# Designing a nanobody against an SCP2 domain

The target is an SCP2 sterol-binding domain-containing protein from Dyadobacter frigoris.

Target sequence: MSLQILTDRVTTMLGTDSGLDSTVKFKTDEGSVFINAKVVPNTVTNDDLDADCTLEISAKNALKLMDGDLNAMMALMSGKLKIDGDMGVAMKIAETFGGK

Starting nanobody, numbered sequentially rather than by an antibody scheme: QVQLQESGGGLVQAGDSLRLSCTTSGSTPSIFIMGWFRQAPGEEREFGASILWTGITFYADSVKGRFTISRDNAKNTVYLQMNSLKAEDTAVYYCAAYDVARSKKFHPYFYWGQGTQVTVSS

Predicted starting complex, target first:
């Protein structure tokens, strides 16, 4: 349930050409949201593939981050959000999804 | 190695304003998030405000509307403008920074300043 909501939210916020130029995975407790921004139109799937940048976060907490109900600094400090991979991509993710 | 230095604390009256500064030295392009926390005696350290390198900000409800966080990347400095100060804002204010270059899978790395005292008299 939360995974599908997250997938739909990511798809909406990503648009057709996000400019990420990378692959990104939200690895959650309910499954994965995999973004391929190396192609246009950008694609979003629920496949558990290797990505340039992986964000380990529960689906519920990912939605809270996007809604502004969970602070990214607090999430990182508490271990609710973990980031691995290309940190330049992580910074671009903040630009794409952190506008709220 | 990154170091954080806070300044601007002091003793003020309720209703006054203060501006805190936090200057980073060392490798600053790897700092993704900076923020301010505070701790009153005998209490847990609590979040106040944070700012991403993109300029996106977040505030705790207790300070929203009164405090403003901002960043001057040319000076490697983050500011906390504190308006309409109340006695309950009395605390040691700590600057913190999340360093992406030193953060790894499962091991986030944060730098902390030494803190600056803010005391608000009623």
């Amino acid at each position: 349930m939360s995974l599908q909501i997250l997938t739909d939210r990511v798809t909406t916020m990503l648009g057709t050409d996000s400019g990420l130029d990378s692959t990104v995975k939200f690895k959650t407790d309910e499954g994965s949201v995999f973004i391929n921004a190396k192609v246009v139109p950008n694609t979003v799937t629920n496949d558990d593939l290797d990505a340039d940048c992986t964000l380990e976060i529960s689906a519920k907490n990912a939605l809270k981050l996007m809604d502004g109900d969970l602070n990214a600094m607090m999430a990182l400090m508490s271990g609710k959000l973990k980031i691995d991979g290309d940190m330049g991509v992580a910074m671009k993710i903040a630009e794409t999804f952190g506008g709220k | 190695q990154v170091q954080l230095q806070e300044s601007g604390g002091g003793l003020v009256q309720a209703g006054d304003s203060l501006r805190l500064s936090c200057t980073t030295s060392g490798s600053t392009p790897s700092i993704f998030i900076m923020g301010w926390f505070r701790q009153a005696p005998g209490e847990e350290r609590e979040f106040g405000a944070s700012i991403l390198w993109t300029g996106i900000t977040f505030y705790a409800d207790s300070v929203k509307g009164r405090f403003t966080i901002s960043r001057d990347n040319a000076k490697n400095t983050v500011y906390l403008q504190m308006n309409s100060l109340k006695a309950e804002d009395t605390a040691v204010y700590y600057c913190a920074a999340y360093d992406v270059a030193r953060s790894k899978k499962f091991h986030p790395y944060f730098y902390w300043g030494q803190g600056t005292q803010v005391t608000v008299s009623s």

Every structure and outcome here is a computed prediction, and none rests on measured binding.

## 1. F58N+P108S

Would dropping F58N+P108S from the panel mean missing a better binder?

Yes, it is predicted to bind better than the starting design. In the binder's CDR2, F58 makes no lasting contact, whereas the smaller, polar N58 brushes target N71. In CDR3, S108 grazes target L76 just as proline does. These faint contacts do not explain the gain, and neither edit can claim it alone. The mutant becomes the incumbent, the design to beat.

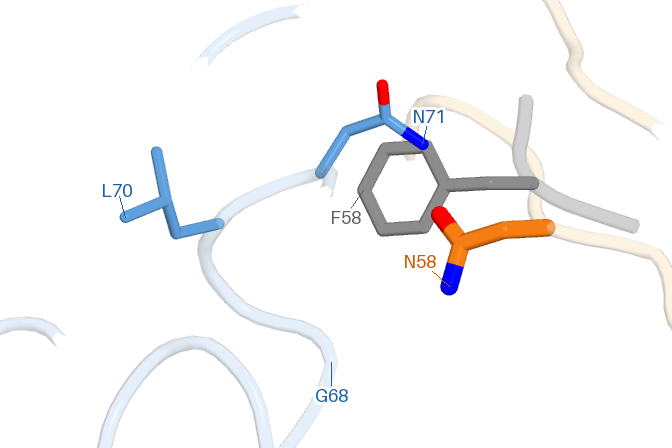
F58N near target G68, L70 and N71, with the old side chain gray, the new one orange and target residues blue. Here and below, any dashes link polar atoms that lie close in one sampled model; the description keeps to bonds found in a majority of the models.

## 2. I33E+T54D

Is I33E+T54D worth making?

Probably not, as binding is predicted to fall sharply. In the incumbent, I33 of CDR1 rests against target M73, and T54 of CDR2 against target E95. The mutant cannot be placed reliably, so its contacts are unknown. Plausibly, one new carboxylate is poorly solvated beside methionine while the other repels the glutamate. Neither edit is kept.

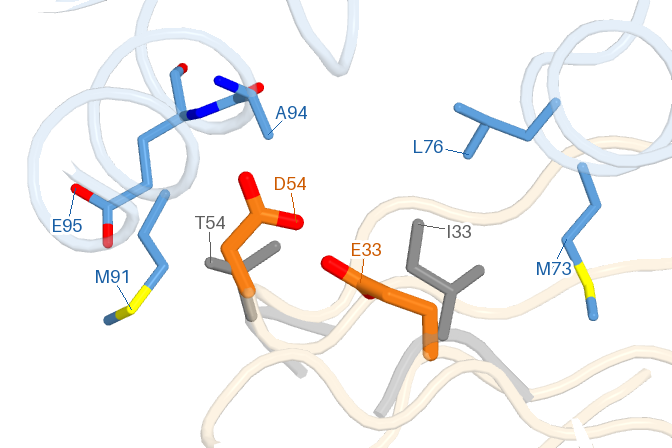
I33E+T54D laid onto the earlier pose, near target M73, M91 and E95.

## 3. F110R

How would you characterise the binding outcome of F110R?

Predicted binding improves greatly. The binder's F110, in CDR3, lies against the target's helical residues M73, L76 and M77. Arginine retains the M77 contact and hydrogen-bonds to the backbone of L76, which suits a side chain with a nonpolar stem and a polar tip.

The binder also settles differently. Its F32 gains target I83, W53 gains target M87, and F47 trades target M74 for M73, while S50 loses a hydrogen bond to target N71 and T54 leaves target E95. The benefit may owe as much to this rearrangement as to the new bond. The mutant is the new incumbent.

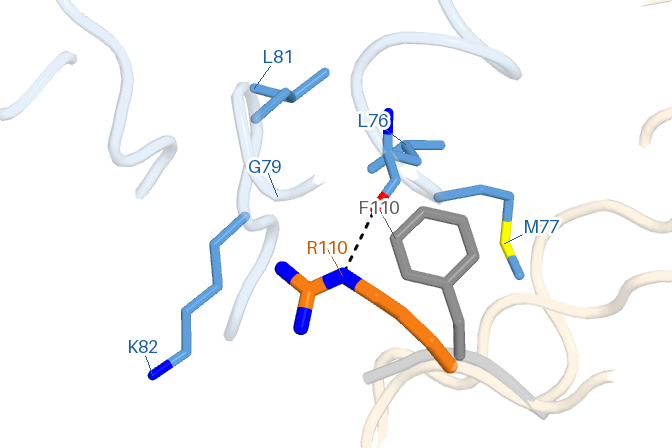
F110R near target L76, M77 and G79, with the old binder laid onto the new pose.

## 4. I31R+Y98F

Is the I31R+Y98F version a better binder than the incumbent?

No, it is predicted to be much poorer. In CDR1, I31 skims target M87, but arginine finds no stable partner. In CDR3, Y98 touches target L76 and hydrogen-bonds to the backbone of target I83. Phenylalanine, lacking the hydroxyl, loses that bond, though it contacts target L76, M77 and M87.

The binder moves, and despite new contacts elsewhere, its F32 comes away from target I83, A90 and M91. The hydroxyl may hold the binder in register, but I31R could share the blame. The incumbent stays.

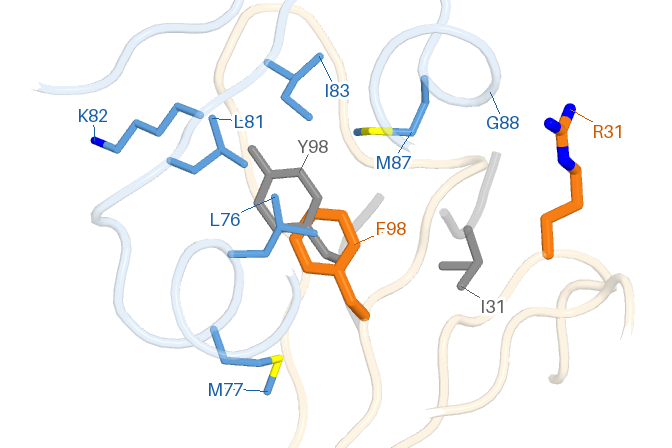
Y98F and I31R near target L76, M77, I83 and M87.

## 5. F32W+T54M+V100L+R110L

Does F32W+T54M+V100L+R110L help or hurt binding?

It hurts badly in the prediction, which yields no dependable arrangement of the complex. In the incumbent, F32 of CDR1 nestles among target L76, I83, A90 and M91, with T54 against target M91 and V100 of CDR3 against target I83. Enlarging all three may overfill the interface, and leucine cannot make R110's side-chain hydrogen bond. No single cause can be picked out, and the edits are discarded.

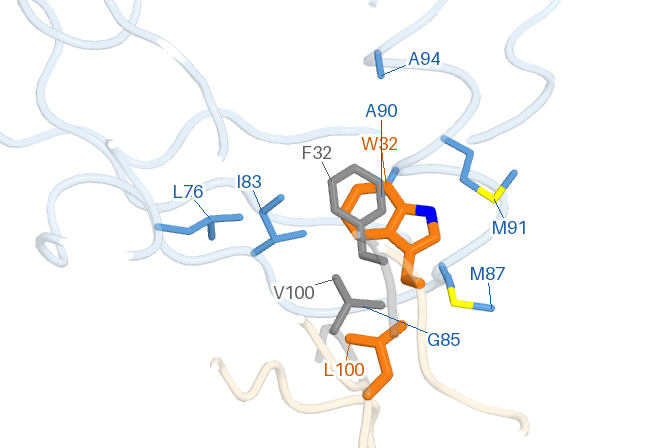
F32W and V100L near target L76, I83, A90 and M91.

## 6. G35E+S50D+T54S+Y109V

Would leaving out G35E+S50D+T54S+Y109V mean passing up a better binder?

No, predicted binding declines steeply, and the mutant's placement is uncertain. The binder's G35 (CDR1) lightly touches target M73 and S50 (CDR2) sits against it, so the edits may crowd two acids around a nonpolar side chain. T54S removes a methyl group near target M91. Y109V, in CDR3, removes a tyrosine that leans on target K82 and hydrogen-bonds to target D84. Any of these could contribute, and none is kept.

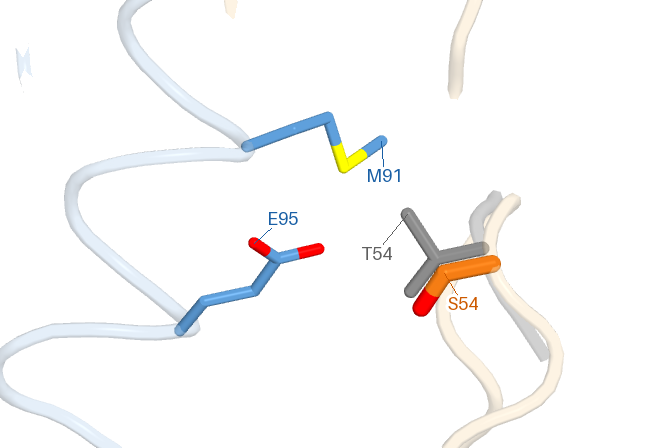
T54S laid onto the earlier pose, near target M91 and E95.

## 7. Y98L+Y109K

Is there a case for making Y98L+Y109K?

Probably not, since much weaker binding is expected. The binder's L98 contacts target L76 and M77 but cannot hydrogen-bond to I83. K109 holds on to nothing, giving up tyrosine's contacts with target K82 and D84, even though lysine could in principle pair with that aspartate. Binder F32 also loses target I83, while I56 gains target E95. Loosening the hold on the target's K82–D84 strand is a plausible cause. The incumbent stands.

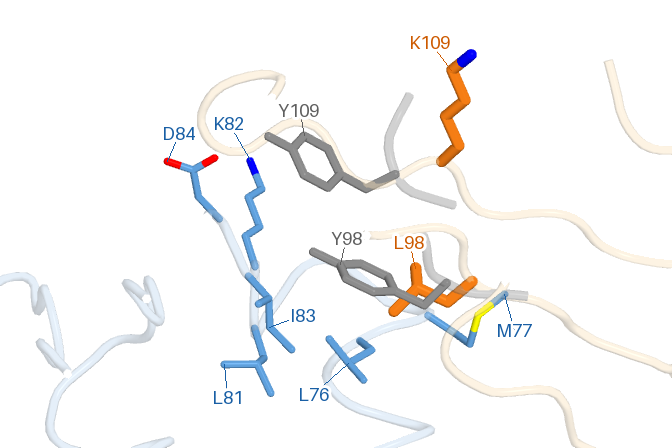
Y98L+Y109K near target L76, K82, I83 and D84.

## 8. Y98L+V100P

What is the binding outcome of Y98L+V100P?

Modelled binding is severely impaired. The binder's L98 meets target M73, L76 and M77, again without the bond to I83. Position 100 exchanges valine's contact with target I83 for proline's with M87, and proline may also constrain CDR3. The binder shifts, and its F32 loses target I83, A90 and M91, as in mutant 4. Extra nonpolar contact at 98 does not seem to compensate, though the edits cannot be separated. Both are set aside.

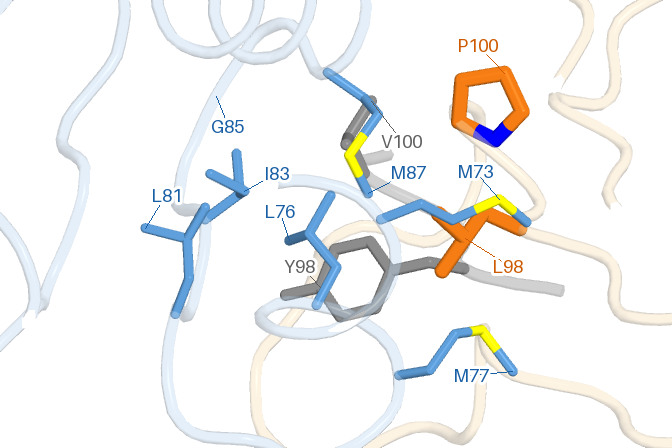
Y98L+V100P near target M73, L76, I83 and M87.

## 9. Y98F+R110A

Does the Y98F+R110A version outperform the incumbent?

No, it is computed to be a far poorer binder. Its F98 contacts target L76 and M77, and A110 still reaches M77, but the hydrogen bonds to the backbones of target I83 and L76 are both gone. Binder F106 picks up target T54 and E56 without rescuing the result. Nonpolar contact alone appears insufficient here, although each edit's share is unknown. Neither goes forward.

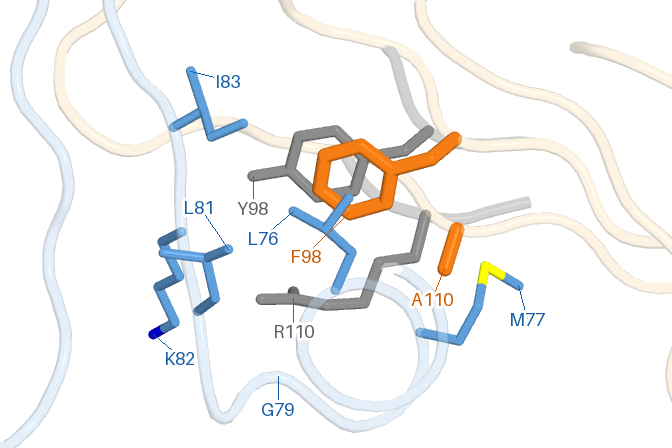
Y98F+R110A near target L76, M77 and I83.

## 10. F32Y+S50R

Is F32Y+S50R a help or a hindrance to binding?

It is predicted to be a serious hindrance, with no trustworthy binding geometry. F32Y adds a hydroxyl to a binder ring surrounded by target L76, I83, A90 and M91, where it may lack a hydrogen-bonding partner. S50R puts a long, charged side chain where a small one meets target M73. Either could disrupt the fit, and the incumbent remains.

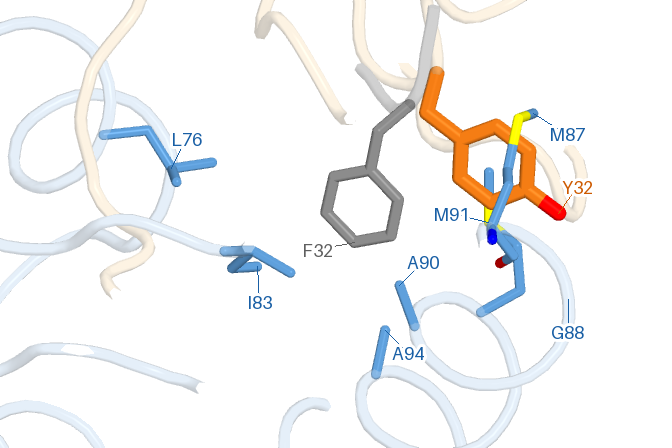
F32Y laid onto the earlier pose, near target L76, I83, A90 and M91.

## 11. S30N+I56S+D99T+H107G

Would cutting S30N+I56S+D99T+H107G from the panel cost us a better binder?

Yes, it is expected to bind better. In CDR1, N30 grazes target M87 as serine does. In CDR2, I56S gives up a glancing contact with target E95. CDR3 positions 99 and 107 have no persistent target contact before or after. The contacts leave the gain unexplained, and no edit is isolated. All four are carried into the new incumbent.

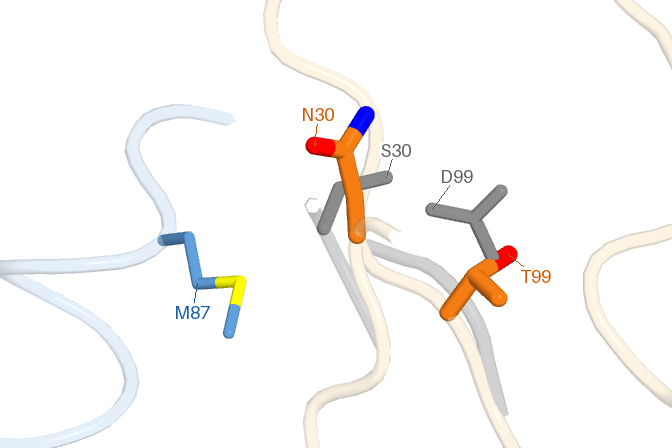
S30N and D99T, shown with target M87.

## 12. R110L

Would R110L on its own be worthwhile?

Probably not, as a large loss of binding is predicted. Leucine keeps the contact with target M77 but loses the hydrogen bond to the backbone of target L76. Binder F32 also loses L76, and F47 exchanges target N71 for M74, while N30 draws closer to target M87. Together with the gain on replacing phenylalanine, this suggests that a bulky, purely nonpolar side chain suits position 110 poorly. Arginine stays.

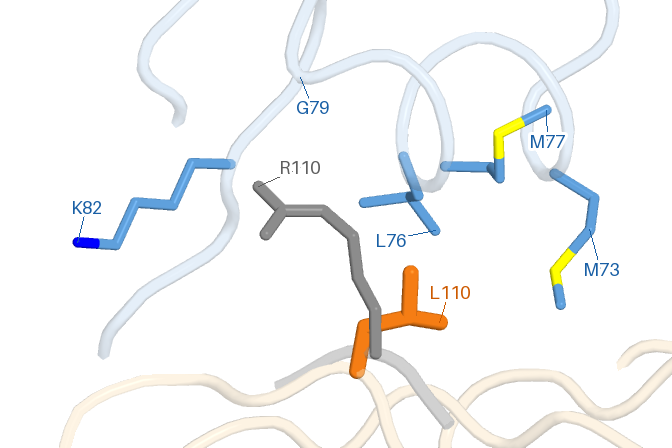
R110L near target L76, M77 and G79.

## 13. L52I+Y98K+A101S+S103K

How does binding respond to L52I+Y98K+A101S+S103K?

It is heavily impaired in the model, which cannot settle on a placement. In the incumbent, L52 of CDR2 just reaches target A94, and S103 of CDR3 has no regular partner. A101 hydrogen-bonds to target G85 backbone to backbone, which serine could in principle preserve. Y98K is the likeliest suspect, putting a charge beside target L76 and removing the tyrosine that bonds to I83, but it is not tested alone. The mutant is dropped.

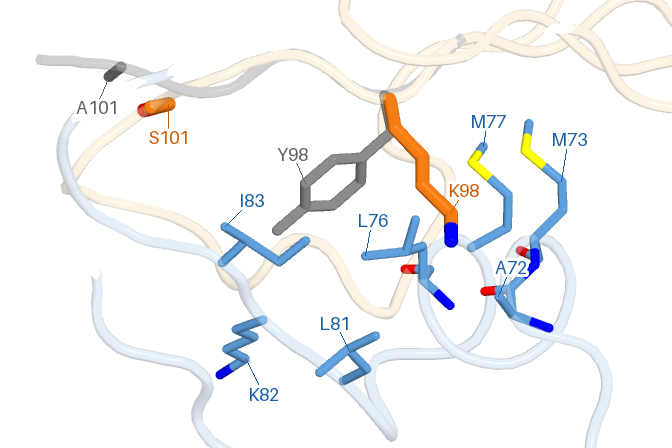
Y98K and A101S laid onto the earlier pose, near target M73, L76 and I83.

## 14. R110S

Is the R110S version a stronger binder than the incumbent?

No, the two are predicted to be on par. Like leucine, serine keeps the contact with target M77 and loses the bond to the backbone of target L76, yet it carries no clear penalty. Neither that bond nor the positive charge can therefore be essential. Position 110 may instead prefer a polar side chain, or leucine may disturb neighbours such as binder F32 in a way serine does not. With no gain, the incumbent keeps arginine.

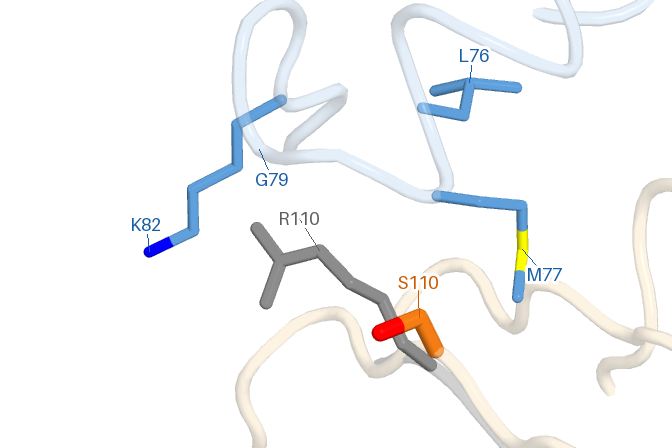
R110S near target L76, M77 and G79.

## 15. L52D+Y111R

Does L52D+Y111R strengthen or weaken binding?

It weakens predicted binding drastically, leaving the binder's position unresolved. In the incumbent, L52 only brushes target A94, and Y111 of CDR3 only brushes target M77. Such light contacts do not account for so large a loss. New charges near nonpolar surface may be costly, or the original residues may support the binder's own loops. Both edits are rejected.

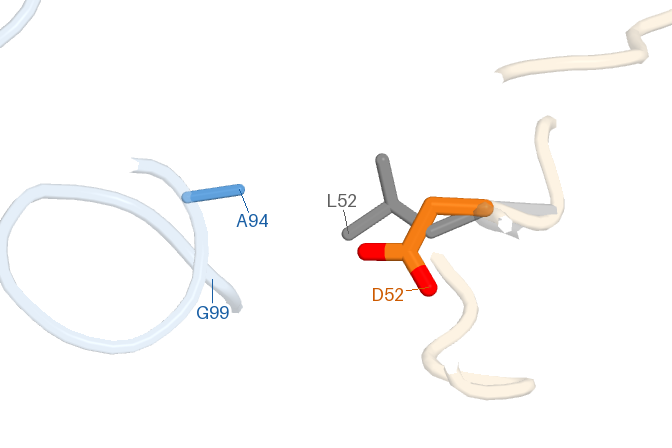
L52D laid onto the earlier pose, near target A94 and G99.

## 16. A96F+R110P

Would omitting A96F+R110P mean overlooking a better binder?

No, binding is predicted to drop markedly. At the base of CDR3, A96 touches target M77, and phenylalanine extends to M73 as well. P110 retains M77 without the bond to target L76. Binder F32 gains target M87 but loses L76, as with R110L, and S108 gains target K82. Since serine tolerates losing the bond, the ring's bulk or proline's nonpolar rigidity is a likelier cause. The incumbent is unchanged.

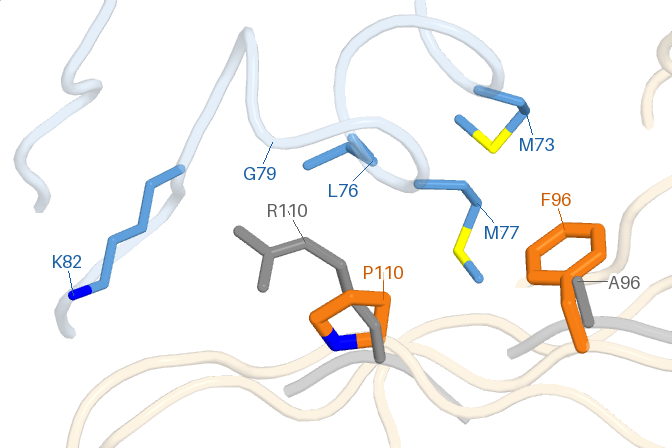
R110P and A96F near target M73, L76 and M77.

## What this target wants from a binder

The best design is mutant 11, carrying S30N+I56S+F58N+D99T+H107G+P108S+F110R. It is predicted to bind far better than the start, and its interface is modelled with confidence.

Final sequence: QVQLQESGGGLVQAGDSLRLSCTTSGSTPNIFIMGWFRQAPGEEREFGASILWTGSTNYADSVKGRFTISRDNAKNTVYLQMNSLKAEDTAVYYCAAYTVARSKKFGSYRYWGQGTQVTVSS

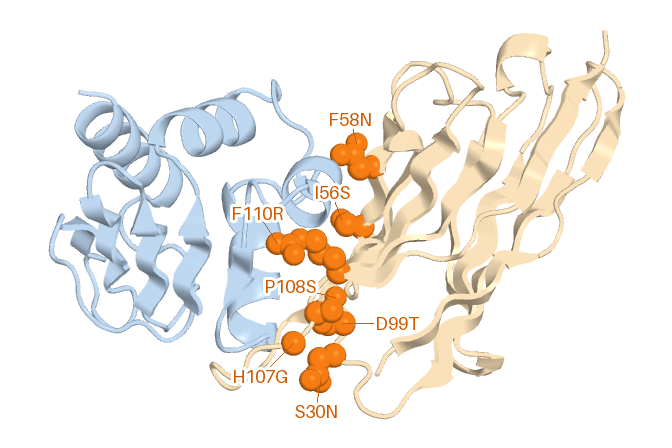
The final complex, with the target pale blue, the binder pale orange and side chains that differ from the start as orange spheres.

The predictions favor nonpolar cover for the target's methionine-rich helices. Binder I33, F37, F47, A96 and W112 meet the stretch from target N71 to M77, with small S50 beside M73. Binder F32 fits among target L76, I83, A90 and M91, while W53, T54 and V100 cover target M87, M91 and I83 between them.

They also favor polar links to the target's backbone, from binder Y98 to I83 and from A101 to G85. Every mutant replacing Y98 fares far worse, though always alongside other edits. Position 110 has the clearest evidence: arginine far surpasses phenylalanine and leucine, and serine matches it.

The changes to avoid, mostly inferred from combined edits, are new charges near target M73 or L76, extra bulk or polarity at binder F32, loss of Y98 or Y109, and a large nonpolar side chain at 110.